Biochemist: The target is serine acetyltransferase: MRFFKQLKEDVDVIFDQDPAARSYVEVILTYAGLHAVWSHRLAHVFYRKKFFFIARVISQISRFFTGVEIHPGAKIGRRFFIDHGMGVVIGETCEIGDNVTIYQGVTLGGTGKEKGKRHPTLKNNVLVASGAKVLGAITIGEESKIGAGSVVLKDVPDYSTVVGIPGHVVMQNGKKIKRDLQHNKLPDPVDDCLEQLKGEIRSLKQALEEIREANANDDSNV

The starting design is a 66-residue minibinder: SQEEVIERIAELFAAAYRIDERLDELAEEYEGDEEAEEEIEEAYDDLAIAFFLGFLALLAQYFASQ

The predicted pose of the binder on its target:
């Protein structure tokens, strides 16, 4: 039952994740995110068979009706949930695992001119909140969450929460990661600055002593 | 008639369902056989295309019978 099971799972995940979902008929007929996912699964089949033009046409028709742009080459796992959906962009070499959720305005995009794999990999059970940009051939580890509006440019470990621009890990394995906001406790930069100042003061004192010696010699000569 | 088209749609679903079930059985039976697994994957792809093309053709027929 793989074919119909996958289609059913795509519907079931909506009921699992969206408290507003009421009935199968309502979800199948009105949820644009579901339409985008199902359209992509068809487009991806044509893409694998090397019918690239047909695949792109299907993808663009889907984009027109749903506001969600998924390149036919993207590999998308089971139970993929797109919430709201408007403005989502998923690039050609993206790899998305199972039970991934993404919100409106999310971009899974490339950074640069490299050929081949240049888009993100999202492992299983990842959540990417609204408006986040995940860019480059980076990996988002399983069970990790990307905060709304974040710009993520580096790999994210498993079980991590990332926020900000640029994105940084604020929680890992359920524990908060404290940032040291007092950078003067870092021994290298502050200690180096102090030693440099001490050196400059020593050099100034030495230069002043040479001036004093020169003045004393002038006085003795006359 | 529209009734005939609806019955044809039901037949399409039933046929696709039987093929999907048979492919699952083959996938389990030939697990580990890479050549067989590739052929089964191609059959799943062919099923997906045939089902959607068949459904679209029946929808067109439904509206043409209006």
């Amino acid at each position: 039952m793989r074919f119909f099971k996958q289609l059913k799972e795509d519907v079931d995940v909506i009921f699992d994740q969206d408290p507003a979902a009421r009935s199968y008929v309502e979800v199948i007929l009105t949820y644009a995110g579901l339409h985008a996912v199902w359209s992509h699964r068809l487009a991806h089949v044509f893409y694998r068979k090397k019918f690239f033009f047909i695949a792109r046409v299907i993808s663009q028709i889907s984009r027109f009706f749903t506001g969600v742009e998924i390149h036919p080459g993207a590999k998308i796992g089971r139970r993929f949930f797109i919430d709201h959906g408007m403005g989502v962009v998923i690039g050609e070499t993206c790899e998305i695992g199972d039970n991934v959720t993404i919100y409106q305005g999310v971009t899974l995009g490339g950074t640069g001119k490299e050929k081949g794999k240049r888009h993100p990999t999202l492992k299983n059970n990842v959540l990417v909140a609204s408006g986040a940009k995940v860019l480059g051939a980076i990996t988002i580890g399983e069970e990790s969450k990307i905060g709304a509006g974040s710009v993520v440019l580096k790999d994210v470990p498993d079980y991590s929460t990332v926020v900000g621009i640029p994105g940084h890990v604020v929680m890992q394995n359920g524990k908060k990661i404290k940032r040291d906001l007092q950078h003067n406790k870092l021994p290298d930069p502050v200690d180096d600055c102090l030693e440099q100042l001490k050196g400059e003061i020593r050099s100034l004192k030495q230069a002043l002593e040479e001036i004093r010696e020169a003045n004393a010699n002038d006085d003795s000569n006359v | 008639s529209q009734e005939e088209v609806i019955e044809r749609i039901a037949e399409l679903f039933a046929a696709a369902y039987r093929i999907d079930e048979r492919l699952d059985e083959l996938a389990e039976e030939y697990e580990g056989d890479e050549e067989a697994e590739e052929e089964i994957e191609e059959a799943y792809d062919d099923l997906a295309i045939a089902f959607f093309l068949g459904f679209l053709a029946l929808l067109a027929q439904y509206f043409a019978s209006q």

Where does it sit?

Structural biologist: Every structure and binding outcome here is computed, not measured. Binder helix 1 lies against the target's M1, F3 and F4, with its D20 and D24 hydrogen-bonding to the target's N-terminal backbone. Helix 2 covers the target's hydrophobic F3, F4, L42, V45 and F46 and forms salt bridges with R2, R48 and K49. This design is our reference until something beats it.

Biochemist: I'm thinking about D46→N with F51→K for the binder. Worth it?

Structural biologist: Probably not; binding is predicted to fall sharply. On helix 2, D46 pairs with target K49, and F51 rests against target F3 and F4. The variant has no reliable pose. Losing a salt bridge or putting charge among aromatic rings could each be responsible.

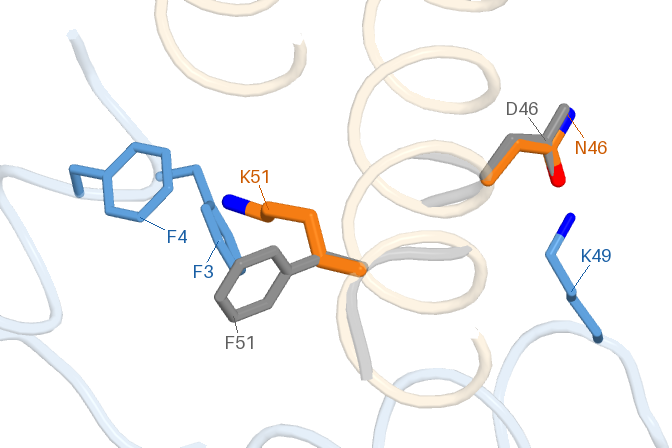
F51→K and D46→N overlaid on the reference pose, with old side chains gray, new ones orange, and target F3, F4 and K49 blue. The close-ups each come from a single predicted structure, whose polar contacts are dashed; only those that persist from model to model count as bonds in the text.

Biochemist: I'm tempted to drop A16→S. Would I miss a better binder?

Structural biologist: Yes, keep it; it is predicted to bind better and becomes the reference. Alanine and serine both touch target F4 from helix 1. The pose shifts, but that contact alone doesn't explain the gain.

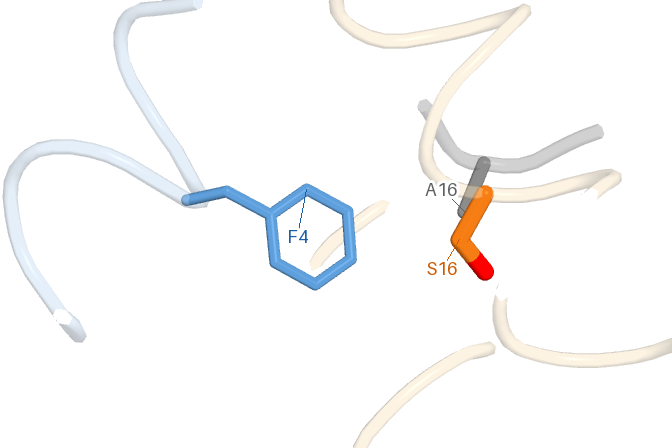
A16→S beside target F4.

Biochemist: Would A10→K be expected to bind less well than the reference?

Structural biologist: Yes, much weaker binding is predicted. A10, on helix 1, has no consistent target contact, yet the variant can't be placed with confidence. The contacts offer no explanation; perhaps the long, charged lysine disturbs the binder's own packing.

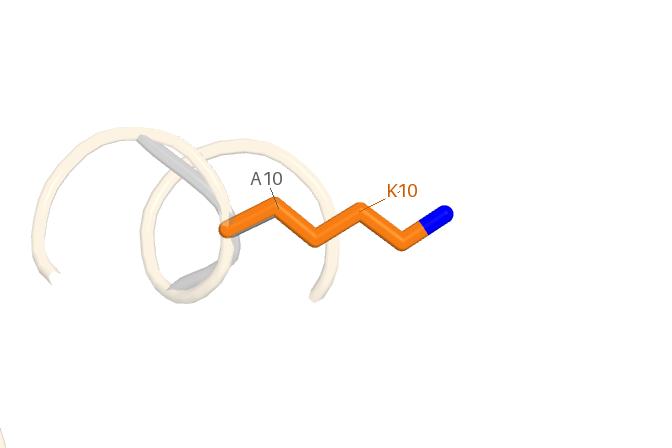
A10→K overlaid on the reference pose, with no target residue close enough to draw.

Biochemist: Is F52→L worth making?

Structural biologist: Probably not; a large loss of binding is predicted. F52 reaches from helix 2 into target F3, L7, W38 and L42, and with leucine no convincing pose emerges. Leucine is still hydrophobic, so the ring's size and flat shape probably matter.

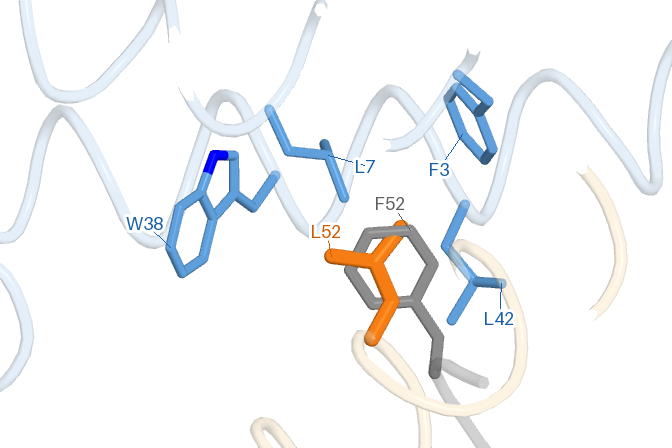
F52→L among target F3, L7, W38 and L42.

Biochemist: Would skipping L53→M mean missing a better binder?

Structural biologist: No, predicted binding is about the same. L53 on helix 2 only grazes target L42 and F46. The flexible methionine settles against F46, to no evident benefit, so leucine stays.

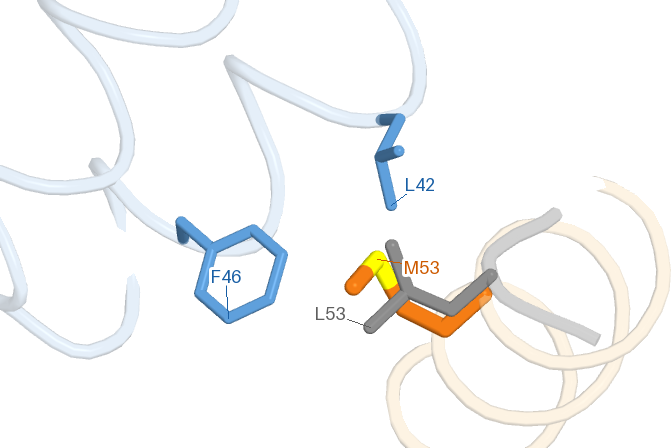
L53→M beside target L42 and F46.

Biochemist: Is weaker binding predicted for A48→E with F63→Y?

Structural biologist: No, far better binding is expected. Both sit on helix 2. A48 touches target F3, while the longer glutamate also reaches V45. F63 has no lasting contact, whereas tyrosine, with its added hydroxyl, hydrogen-bonds to the backbone of target L29.

The pose shifts too. Binder I6 meets target L29, binder F13 meets target W38, and binder E42 replaces D46 in pairing with target K49. Binder D20 loses its hydrogen bond to target R2 and its packing against F4. This round can't divide the credit, and both mutations enter the reference.

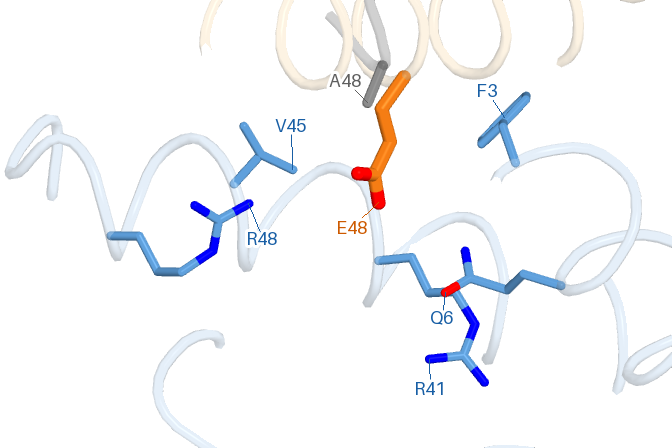
A48→E with target F3, Q6, R41, V45 and R48.

Biochemist: What about E48→D with F55→Q? Worth it?

Structural biologist: Probably not; predicted binding drops steeply, with no dependable pose. E48 lies against target F3 and V45, and F55, also on helix 2, against target I28, H35 and W38. Aspartate shortens the reach and glutamine replaces a ring with a polar amide; either might undo that packing.

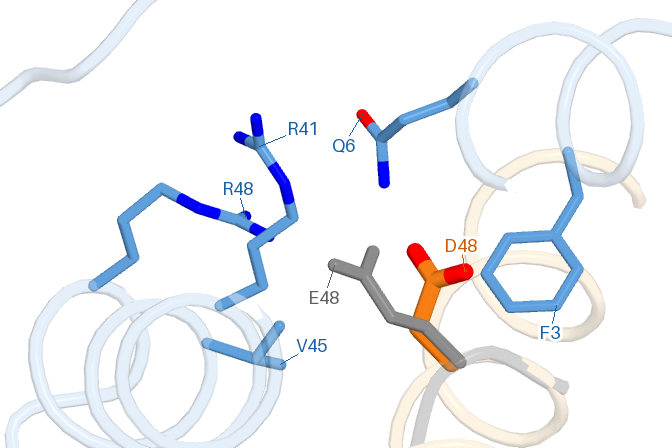
E48→D overlaid on the reference pose, with target F3, Q6, R41, V45 and R48.

Biochemist: If I drop E21→T with Y63→Q, do I miss an improvement?

Structural biologist: No, modelled binding is about level, and the reference stands. E21 on helix 1 contacts target M1, which threonine only brushes. Q63 gives up the hydrogen bond to target L29 and skims target H35 and F65, while binder F55 loses its H35 contact. So that hydrogen bond seems dispensable here.

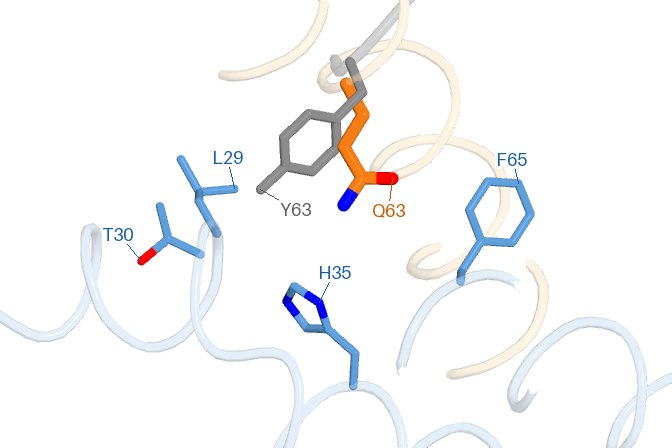
Y63→Q with target L29, T30, H35 and F65.

Biochemist: Would weaker binding be expected with L53→V?

Structural biologist: No, comparable binding is predicted. Leucine and the smaller valine both meet target L42, which apparently suffices, although binder F55 again loses target H35. We keep leucine.

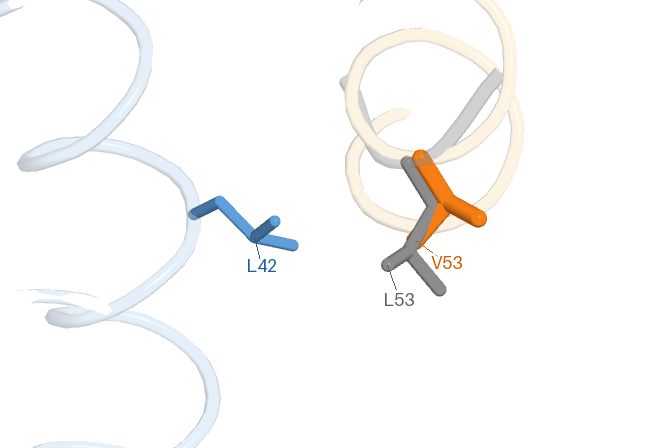
L53→V beside target L42.

Biochemist: I'm considering Y17→V with F55→I. Worthwhile?

Structural biologist: Probably not; binding is predicted to fall a long way. On helix 1, valine keeps tyrosine's contacts with target M1 and F4. Isoleucine at 55 keeps target W38 but loses I28 and H35. Binder F51 gains that tryptophan as F13 loses it, and binder D20 regains its bond to target R2's backbone. I suspect the missing ring at 55, but Y17→V may contribute.

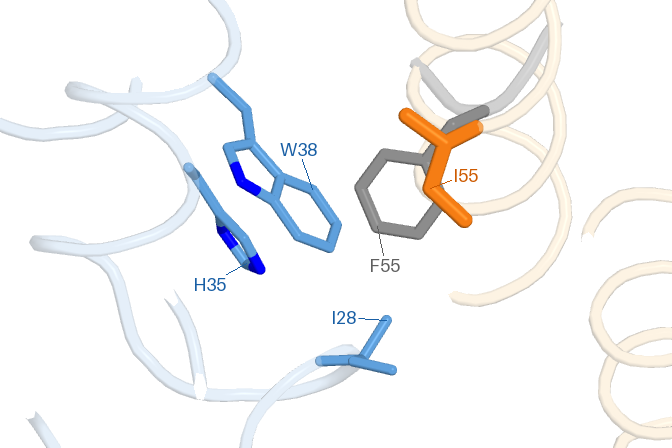
F55→I with target I28, H35 and W38.

Biochemist: Would leaving out F13→N cost me a better binder?

Structural biologist: No, drop it; predicted binding declines. From helix 1, F13 nestles against target F4, I28 and W38. Asparagine hardly reaches F4, and is probably too small and polar for that patch.

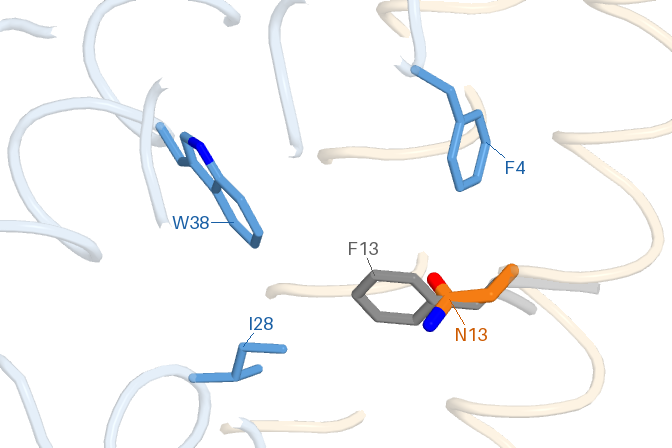
F13→N with target F4, I28 and W38.

Biochemist: Is L53→M with F55→Y predicted to bind less well than the reference?

Structural biologist: No, similar binding is expected, and neither is carried forward. Methionine keeps leucine's contact with target L42. Tyrosine preserves the ring's packing against target I28 and W38, and hydrogen-bonds to H35 and the I28 backbone. Those bonds may only repay the cost of taking the hydroxyl out of water.

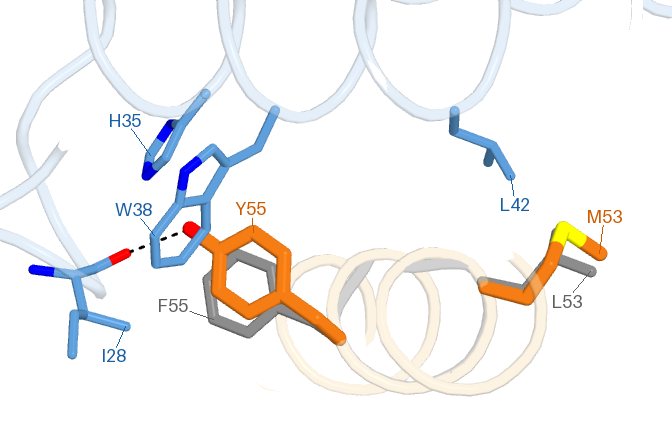
F55→Y and L53→M with target I28, H35, W38 and L42.

Biochemist: Is E21→M worth a round?

Structural biologist: Not for binding; no change is expected. Both side chains lie against target M1, suggesting that the charge matters little. E21 stays.

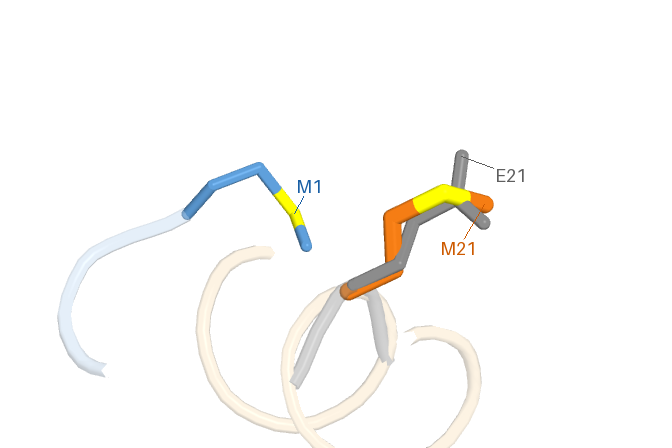
E21→M beside target M1.

Biochemist: I'm tempted to drop E48→V. Would I miss a gain?

Structural biologist: No, drop it; computed binding weakens. Valine touches target F3 and V45 just as glutamate does, so the contacts don't explain it. Glutamate may better suit the nearby target R41 and R48, and branched valine is less comfortable in a helix.

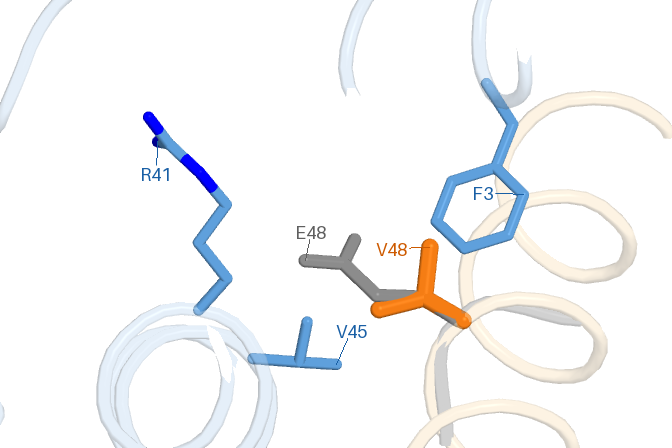
E48→V with target F3, R41 and V45, the old binder overlaid on the new pose.

Biochemist: Would weaker binding be expected from D20→L with E48→S?

Structural biologist: Yes, far weaker binding is predicted, without a trustworthy pose. D20 touches target M1 and F3 and hydrogen-bonds to the backbone of F3 and F4, which leucine's side chain cannot do. Serine at 48 offers less surface to target F3 and V45. Either mutation could be to blame.

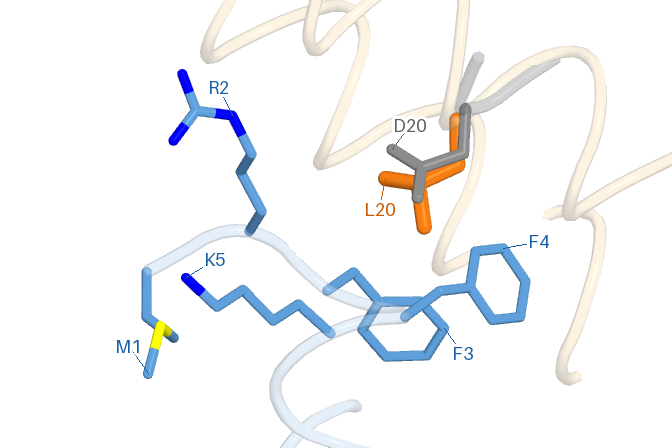
D20→L with target M1, R2, F3, F4 and K5.

Biochemist: Which design comes out best?

Structural biologist: The one carrying A16→S, A48→E and F63→Y, with a confidently modelled interface and far better predicted binding than the start: SQEEVIERIAELFAASYRIDERLDELAEEYEGDEEAEEEIEEAYDDLEIAFFLGFLALLAQYYASQ

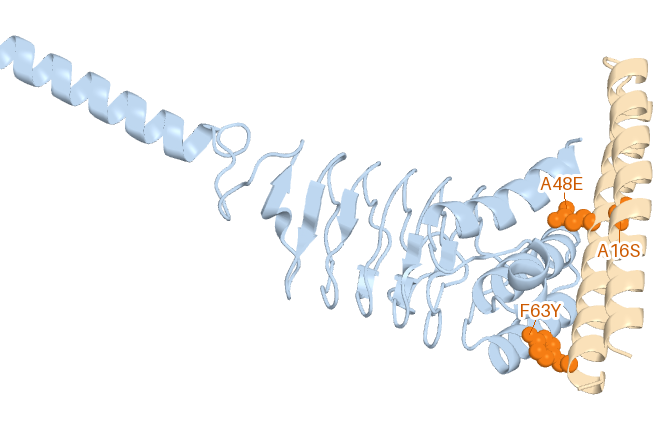
The final complex, with the target pale blue, the binder pale orange, and the side chains from A16→S, A48→E and F63→Y as orange spheres.

Biochemist: So what does this target want from a binder?

Structural biologist: The predictions favor aromatic rings on its hydrophobic face: binder F52 against target F3, L7, W38 and L42, binder F13 against target F4, I28 and W38, and probably phenylalanine or tyrosine at binder position 55. They prefer serine to alanine at 16 and glutamate to valine at 48. The best design also keeps D20 bonded to the target's backbone and acidic residues paired with target R2, R48 and K49, though none of these is tested alone.

Binder positions 21, 53 and 63 tolerate the alternatives tried. The predictions argue against lysine at 10 and against replacing the central rings with smaller or nonaromatic side chains; on paired evidence only, they also cast doubt on charge at 51 and leucine at 20.